The binder covered a largely helical surface of a STAS domain-containing protein from Streptomyces. One helix of the target offered a run of mostly polar side chains, and beside it lay a more hydrophobic patch of leucine, threonine and valine.

Target sequence: MNTQPSARVHSYEERGTFVVVVSGEFDMEEQELLLAAWGEAERRNLPVTAVDLSGVTFGDSSFIHGLSQGWLRHRDSGRKLVLAGPLHPRLEMLLDLTGVLEHFDTVASLADALTDSPEEPAG

Starting binder, a 66-residue minibinder: MTEEEMIDMAIQLSGSQADKSLRNGDYEKFARYFKIWKFFLQAQLNGGADEKVMNKYFEEFEELSQ

The predicted pose of the binder on its target:
């Protein structure tokens, strides 16, 4: 009951995309969960990682730092990192005000991230 | 310690101080630490920053943390 973590990170592969689902309230101690997810993304070496942030209710500076570390690792390896909303308004404001949001590809939902295959012809 | 490691540490330390200031209700300190944090975060995302500007922000962090 009271052993429930304040934040959770879960990952899996779907349709060639590595999915990282993030939920709860993140602080400095949970930053390691994000770093572990970035390590797994590297090991899988999939071209796209989609990070579902729709379950995040709070993220402090360490959470945003963790996202920045993930962005850097994906850029350095030529892989794409996509943030899937909807974003909590306070988190979105923080990402926007810091100029971090402009570095990320963002979509409205995880479903959009998984159905939006840039290599798939529109017809 | 490399420049990249120094920037990453600066993000961590200034972020921690911003969060602490916010919890303590010290909104003036929060705003100042947040500005420092934002600078180093952007430096990381841009692959560095001008050394003179970085030194200015390191100096402000030291002053604010005394």
């Amino acid at each position: 009951m009271n052993t429930q973590p304040s934040a959770r990170v879960h990952s899996y592969e779907e349709r060639g995309t590595f999915v990282v689902v993030v939920s709860g309230e993140f602080d400095m101690e949970e930053q390691e969960l994000l770093l572990a997810a970035w390590g797994e993304a590297e090991r899988r070496n999939l071209p796209v990682t989609a990070v579902d942030l729709s379950g995040v209710t709070f993220g402090d500076s360490s959470f945003i730092h963790g996202l920045s570390q993930g962005w850097l690792r994906h850029r350095d390896s030529g892989r794409k990192l996509v943030l899937a909303g909807p974003l909590h308004p306070r988190l979105e404001m923080l990402l926007d005000l810091t100029g971090v949001l402009e570095h990320f590809d963002t979509v409205a939902s995880l479903a959009d991230a998984l159905t939006d295959s840039p290599e798939e012809p529109a017809g | 310690m490399t420049e990249e490691e120094m920037i990453d540490m600066a993000i961590q330390l200034s972020g921690s101080q911003a969060d602490k200031s916010l919890r303590n209700g010290d909104y003036e300190k929060f705003a100042r630490y947040f500005k420092i944090w934002k600078f180093f975060l952007q430096a990381q995302l841009n692959g560095g920053a001008d050394e003179k500007v970085m030194n200015k922000y390191f100096e402000e962090f030291e002053e604010l943390s005394q």

The binder's first helix lay along target Ser61, His65 and Gln69, while its second reached from target Leu94 and Thr98 across to Trp71 and Leu72. All structures and effects described here were computed, and none was confirmed by experiment. Each design was made by mutating the best binder so far, called the reference, and was compared with it.

## Design 1: positions 34 and 38

Phe34→Leu + Lys38→Arg performed about as well in silico as the starting binder, which remained the reference. In the second helix, Phe34 had rested against target Leu94, whereas the smaller leucine found no stable partner. Lys38 had hydrogen-bonded to the backbone of target Leu97 and leaned on Thr98, but arginine only grazed that region. These losses carried no apparent net cost.

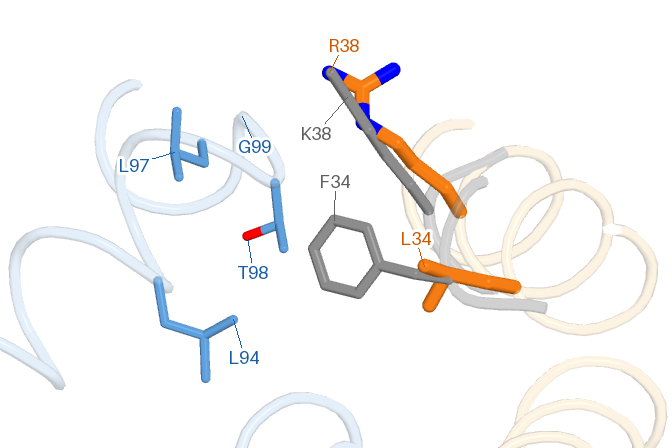
Phe34→Leu + Lys38→Arg near target Leu94, Leu97, Thr98 and Gly99, with old side chains in gray, new ones in orange and target residues in blue. Each close-up shows one of several predicted models, with close polar atoms joined by dashes; the text counts only contacts that most of the models share.

## Design 2: position 8

Asp8→Gly was predicted to bind more weakly and was discarded. From the first helix, the aspartate had hydrogen-bonded to target His65 and Gln69. Glycine, lacking a side chain, made neither bond, and binder Gln12 also stopped packing against His65. The loss of this polar anchor probably explains the decline, although glycine may also have loosened the helix.

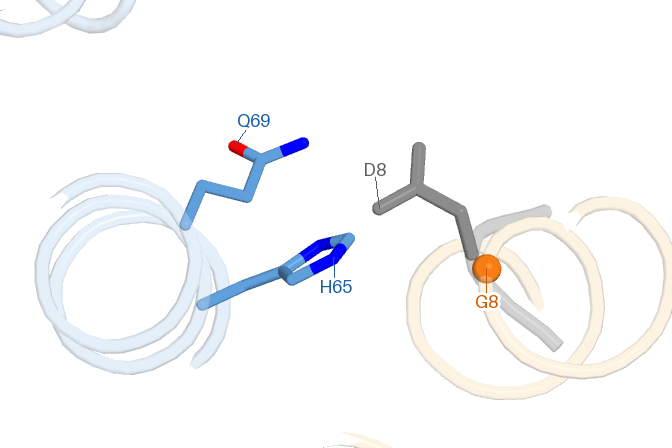
Asp8→Gly beside target His65 and Gln69.

## Design 3: positions 12 and 42

Gln12→Arg + Gln42→Leu outperformed the reference in silico and replaced it. Arg12 stayed against target His65 but gave up the glutamine's hydrogen bonds to that residue and to Gln31. Leu42 exchanged hydrogen bonds with the backbone of target Thr98 and Gly99 for packing against Gly99, whose lack of a side chain leaves room for a nonpolar neighbor. Binder Leu41 also gained contact with target His65, and binder Gln44 moved its hydrogen bond there from Ser68. Improved packing may have outweighed the lost bonds, but neither mutation could be credited alone.

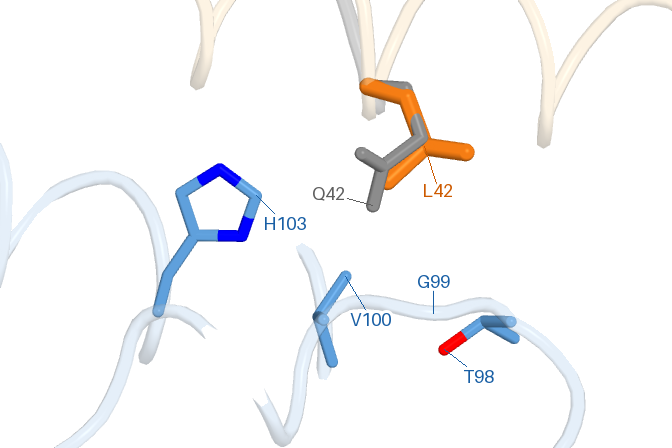
Gln42→Leu among target Thr98, Gly99, Val100 and His103.

## Design 4: positions 34 and 38

Phe34→Met + Lys38→Tyr underperformed by a wide margin in silico and was dropped. Both original residues had lain against target Thr98, with the lysine also bonding to the Leu97 backbone. The mutant could not be placed reliably on the target, so its contacts were unknown. A rigid tyrosine ring may fit poorly where a flexible, charged chain had reached the backbone, though the methionine could also have contributed.

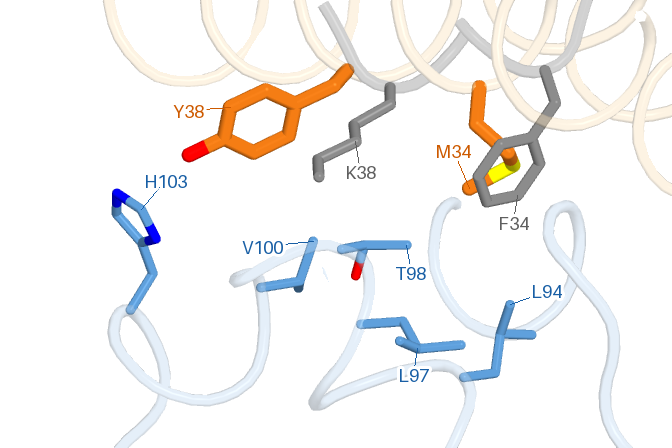
Phe34→Met + Lys38→Tyr near target Leu94, Leu97, Thr98, Val100 and His103.

## Design 5: position 38

Lys38→Arg alone left predicted binding essentially unchanged and was not retained. Arginine preserved the positive charge and the packing against target Thr98, but did not reproduce the hydrogen bond to the Leu97 backbone. That bond therefore seemed dispensable in this setting.

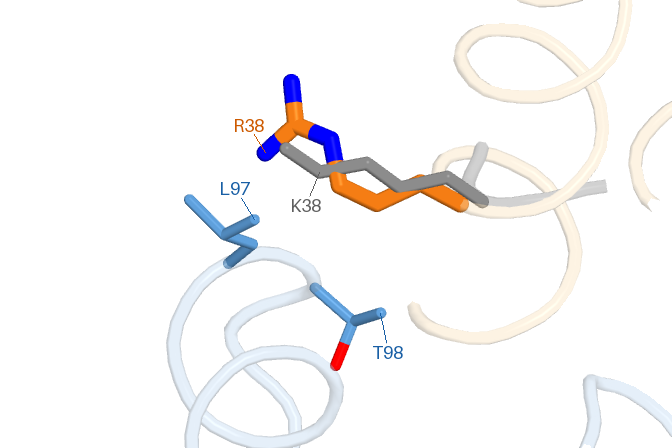
Lys38→Arg beside target Leu97 and Thr98.

## Design 6: positions 37 and 58

Trp37→Phe + Phe58→Ile was predicted to bind more tightly and became the reference. Phenylalanine covered the same target residues as tryptophan, namely Ser61, Ile64 and Thr98. Around it, binder Phe34 gained contact with target Leu97, Leu41 shifted from target His65 to Thr98, and Gln44 returned to target Ser68. The smaller ring may have let the second helix settle onto the hydrophobic patch. Position 58, in the third helix, had no lasting target contact before or after, but an indirect effect through the fold could not be excluded.

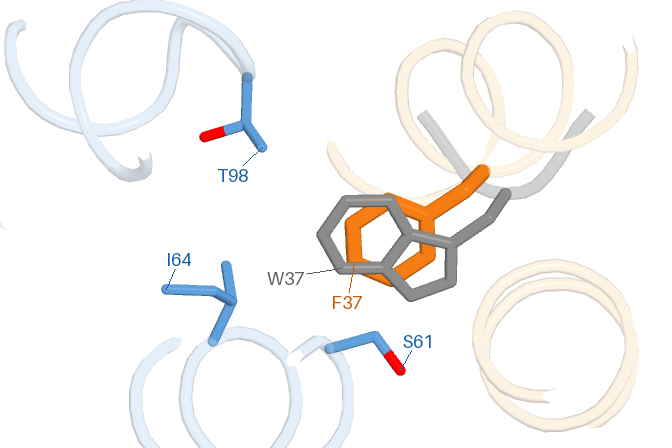
Trp37→Phe against target Ser61, Ile64 and Thr98.

## Design 7: position 15

With Gly15→Leu, the binder was predicted to bind much more weakly, and the reference stood. The backbone of Gly15 had hydrogen-bonded to target Ser61, bringing the first helix very close to the target. No dependable complex emerged for the mutant, most plausibly because there was no room for a leucine side chain.

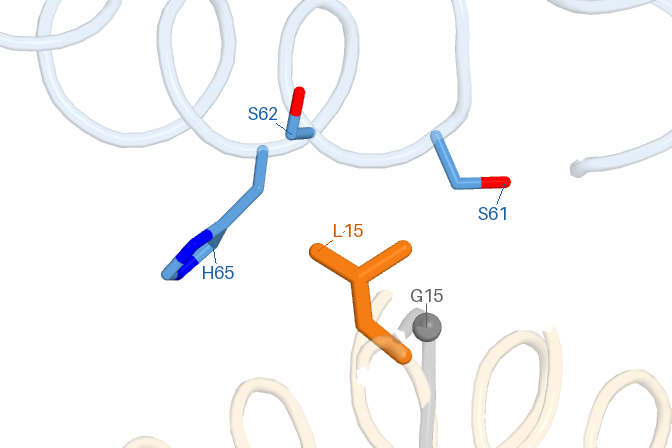
Gly15→Leu near target Ser61, Ser62 and His65.

## Design 8: positions 8 and 44

Asp8→Leu + Gln44→His strongly underperformed the reference in silico and was rejected. Leucine could not replace the aspartate's hydrogen bonds to target His65 and Gln69. Histidine lost the glutamine's bond to target Ser68 and only brushed Leu72, which binder Leu45 now contacted. The loss at position 8 echoed Design 2, but the share due to each mutation was unresolved.

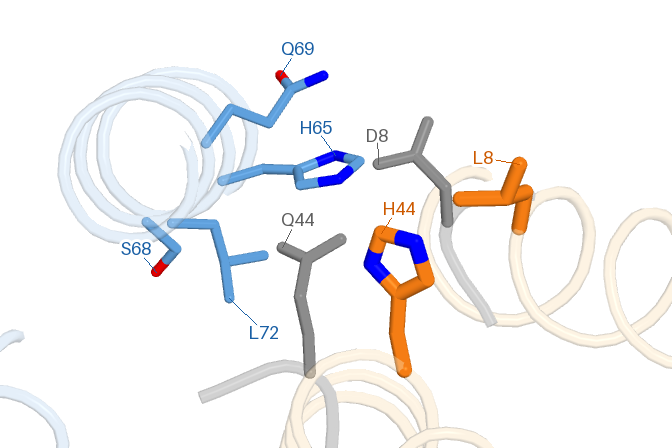
Asp8→Leu + Gln44→His along target His65, Ser68, Gln69 and Leu72.

## Design 9: positions 38 and 42

Lys38→His + Leu42→His was also predicted to bind far more weakly and was set aside. Both histidines hydrogen-bonded to the backbone of target Thr98 and kept the earlier packing on Thr98 and Gly99, though the bond to Leu97 disappeared. Elsewhere, binder Phe34 lost target Leu94, Leu41 lost Thr98, and Gln44 lost its bond to Ser68. The rings may have gained local hydrogen bonds at the expense of the whole helix's fit.

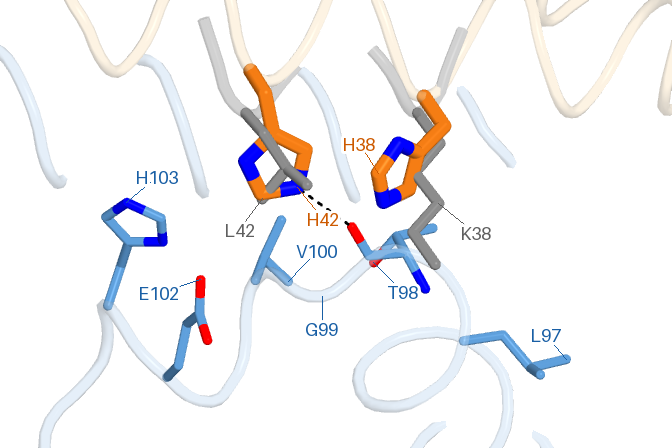
Lys38→His + Leu42→His beside target Leu97, Thr98, Gly99, Val100 and His103.

## Design 10: position 44

Gln44→Ser matched the reference in silico without displacing it. The short serine lost the hydrogen bond to target Ser68 and most contact with Leu72, while binder Leu45 moved against Leu72. The glutamine's contacts thus appeared replaceable, perhaps because its neighbor compensated.

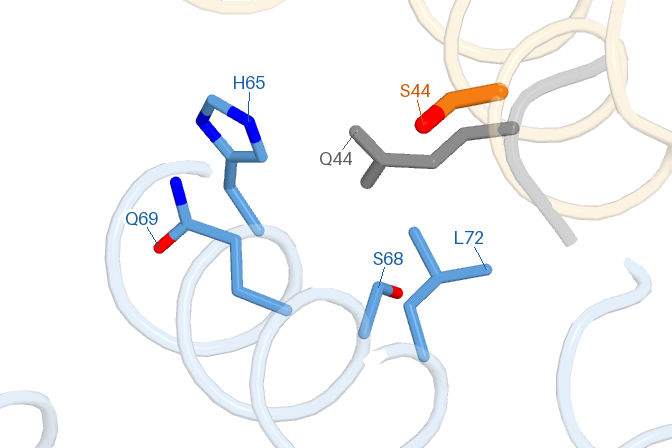
Gln44→Ser near target His65, Ser68, Gln69 and Leu72.

## Design 11: position 16

Ser16→Leu underperformed in silico and was not kept. The serine, in the first helix, had only skimmed target Ser61. Leucine reached target Met28, but binder Phe37 lost contact with target Thr98. The added bulk may have nudged the binder away from a more useful contact.

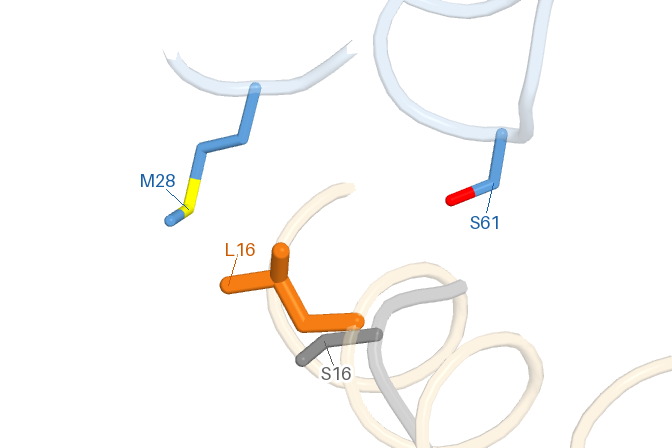
Ser16→Leu near target Met28 and Ser61.

## Design 12: position 12

Arg12→Glu made no appreciable difference to predicted binding, so arginine stayed. Glutamate withdrew almost entirely from target His65, and binder Phe34 and Phe37 lost their contacts with target Leu97 and Thr98, respectively. Tolerance of a charge reversal suggested that the positive charge mattered little. It also showed that the Phe37 contact lost in Design 11 could not fully explain that result.

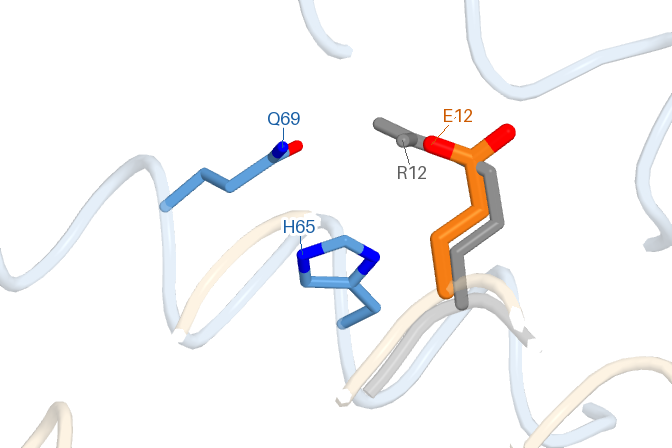
Arg12→Glu beside target His65 and Gln69.

## Design 13: position 38

Lys38→Arg, now made in a binder carrying Phe37 and Ile58, outperformed the reference in silico and was adopted. This time arginine kept both the hydrogen bond to the target Leu97 backbone and the packing on Thr98. Binder Leu41 regained target His65, Gln44 switched its bond from Ser68 to His65, and Leu45 added Leu72. Since the same mutation had been neutral in Design 5, its benefit seemed to depend on context, possibly on how the neighboring Phe37 seated the helix.

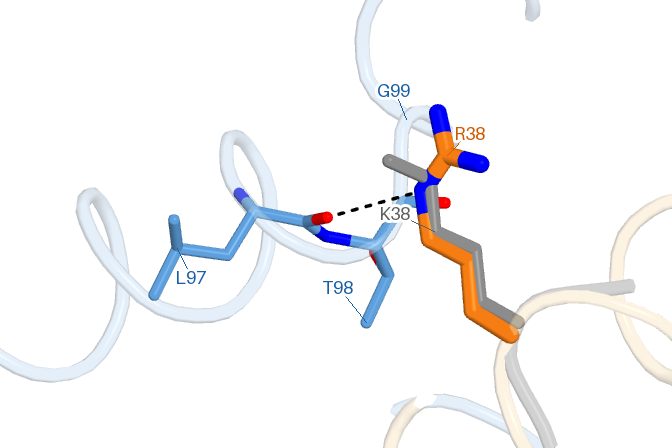
Lys38→Arg beside target Leu97, Thr98 and Gly99.

## Design 14: positions 8 and 64

Asp8→Glu + Leu64→Ala was on a par with the reference in silico and was not carried forward. The longer acid kept the hydrogen bond to target His65 but lost that to Gln69. Binder position 64, in the third helix, had no persistent target contact in either form. Set beside the glycine and leucine variants, this suggested that bonding to His65 was the main role of position 8.

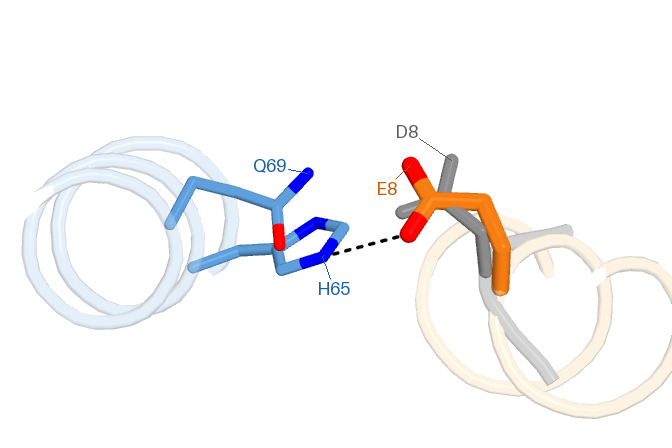
Asp8→Glu beside target His65 and Gln69.

## Design 15: positions 12 and 44

Arg12→Leu + Gln44→His was predicted to bind much more weakly and was abandoned. Arg12 had by now only marginal contact with target His65, and leucine packed against target Met28 instead. His44 stayed on target Leu72 but lost the glutamine's bond to His65. Binder Asp19 and Leu41 also lost packing on target Ser61 and His65, respectively. Because serine had been tolerated at position 44, any harm from histidine more likely came from its ring than from the missing bond.

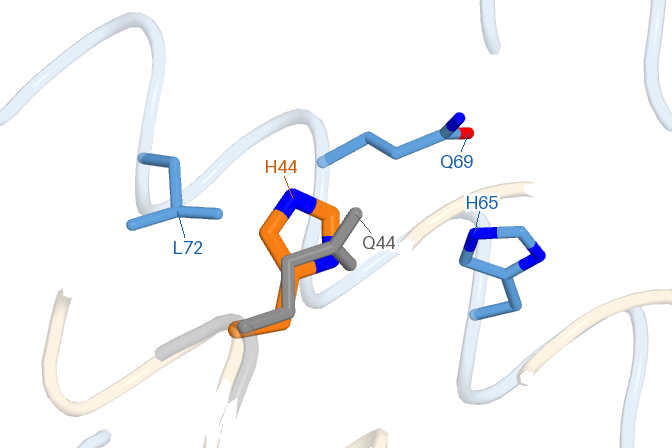
Gln44→His near target His65, Gln69 and Leu72.

## Design 16: position 6

Met6→Arg was neutral in silico, and the reference was unchanged. Although in the first helix, neither side chain engaged the target consistently, which probably explains why the added charge had no effect.

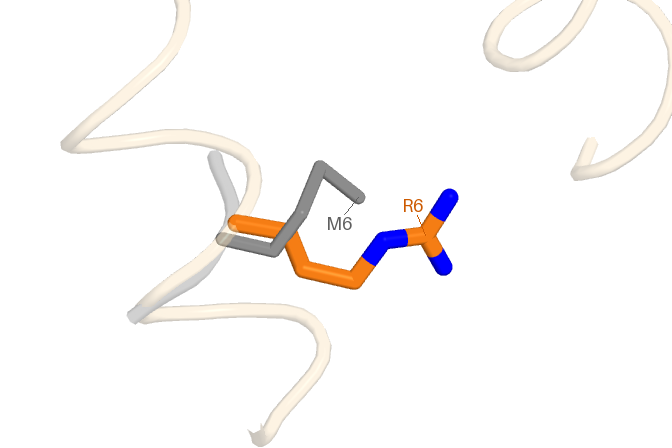
Met6→Arg, with no target residue close enough to be drawn.

## Design 17: positions 12 and 19

Arg12→Leu + Asp19→Glu underperformed markedly in silico and was discarded. Leu12 lay against target Met28 and His65. Glu19, in the first helix, kept the aspartate's hydrogen bonds to target Ser61 and remained near the like-charged Asp60, but no longer packed against either. Binder Leu41 lost target Thr98, and Gln44 lost its bond to His65. Leucine at position 12 was shared with Design 15, making it a suspect, although it was never tested alone.

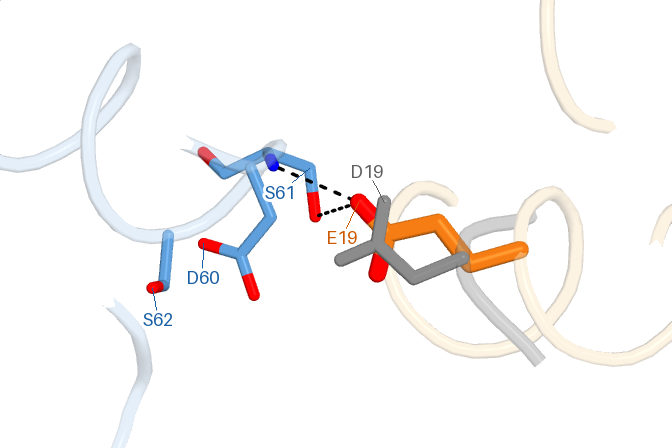
Asp19→Glu near target Asp60, Ser61 and Ser62.

## Design 18: positions 11 and 16

Ile11→Met + Ser16→Asp was predicted to bind about as tightly as the reference and was not adopted. Methionine added target Ile64 to the isoleucine's contact with His65, while Asp16 only grazed target Met28 and Ser61. The second helix traded contacts: Leu41 moved from target His65 and Val100 to Ile64, Phe37 lost Thr98, Gln44 bonded to Ser68, and Leu45 reached Phe104. These gains and losses apparently cancelled.

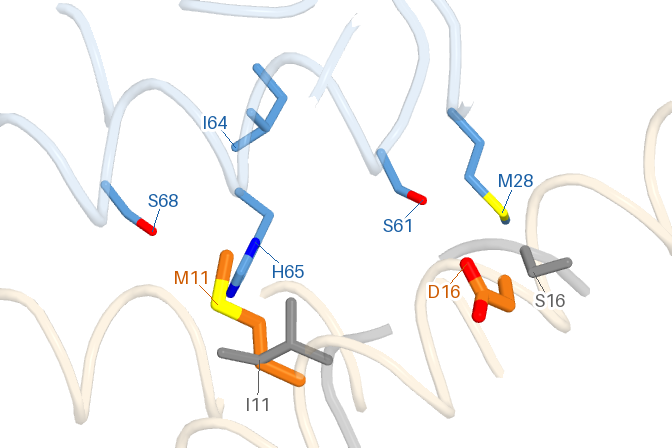
Ile11→Met + Ser16→Asp near target Met28, Ser61, Ile64, His65 and Ser68.

## The resulting binder

Design 13 was the best overall and was predicted to bind far more tightly than the starting binder, with a confidently modelled interface. It carried Gln12→Arg + Trp37→Phe + Lys38→Arg + Gln42→Leu + Phe58→Ile.

Final sequence: MTEEEMIDMAIRLSGSQADKSLRNGDYEKFARYFKIFRFFLLAQLNGGADEKVMNKYIEEFEELSQ

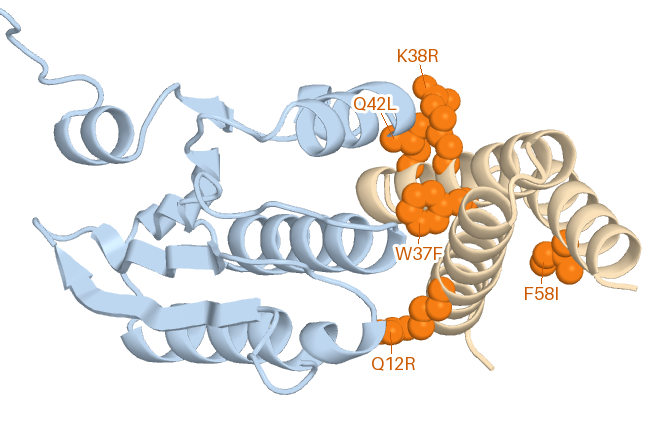
The final complex, with the target in pale blue, the binder in pale orange and side chains that differ from the start as orange spheres.

Along the binder's first helix, the predictions favored an acid at position 8 to bond with target His65, a nonpolar residue at 11, glycine at 15 for close approach to target Ser61, and retention of Asp19 beside that serine. Polar residues were tolerated at positions 12 and 16, whereas every design with leucine at either fared worse despite new contact with target Met28.

Along the second helix, they favored hydrophobic coverage of target Ile64 and the Leu97 to Val100 stretch by Phe34, Phe37, Leu41 and Leu42, with a long basic side chain at 38, preferably arginine in this context, reaching the Leu97 backbone. Leu45 covered target Trp71, Leu72 and His103, and Asn46 bonded to His103, although positions 41, 45 and 46 were never varied. Position 44 accepted glutamine or serine. The predictions argued against bulk at 15 and loss of the acid at 8 and, less certainly because these mutations came in pairs, against tyrosine at 38 and histidine at 38, 42 or 44.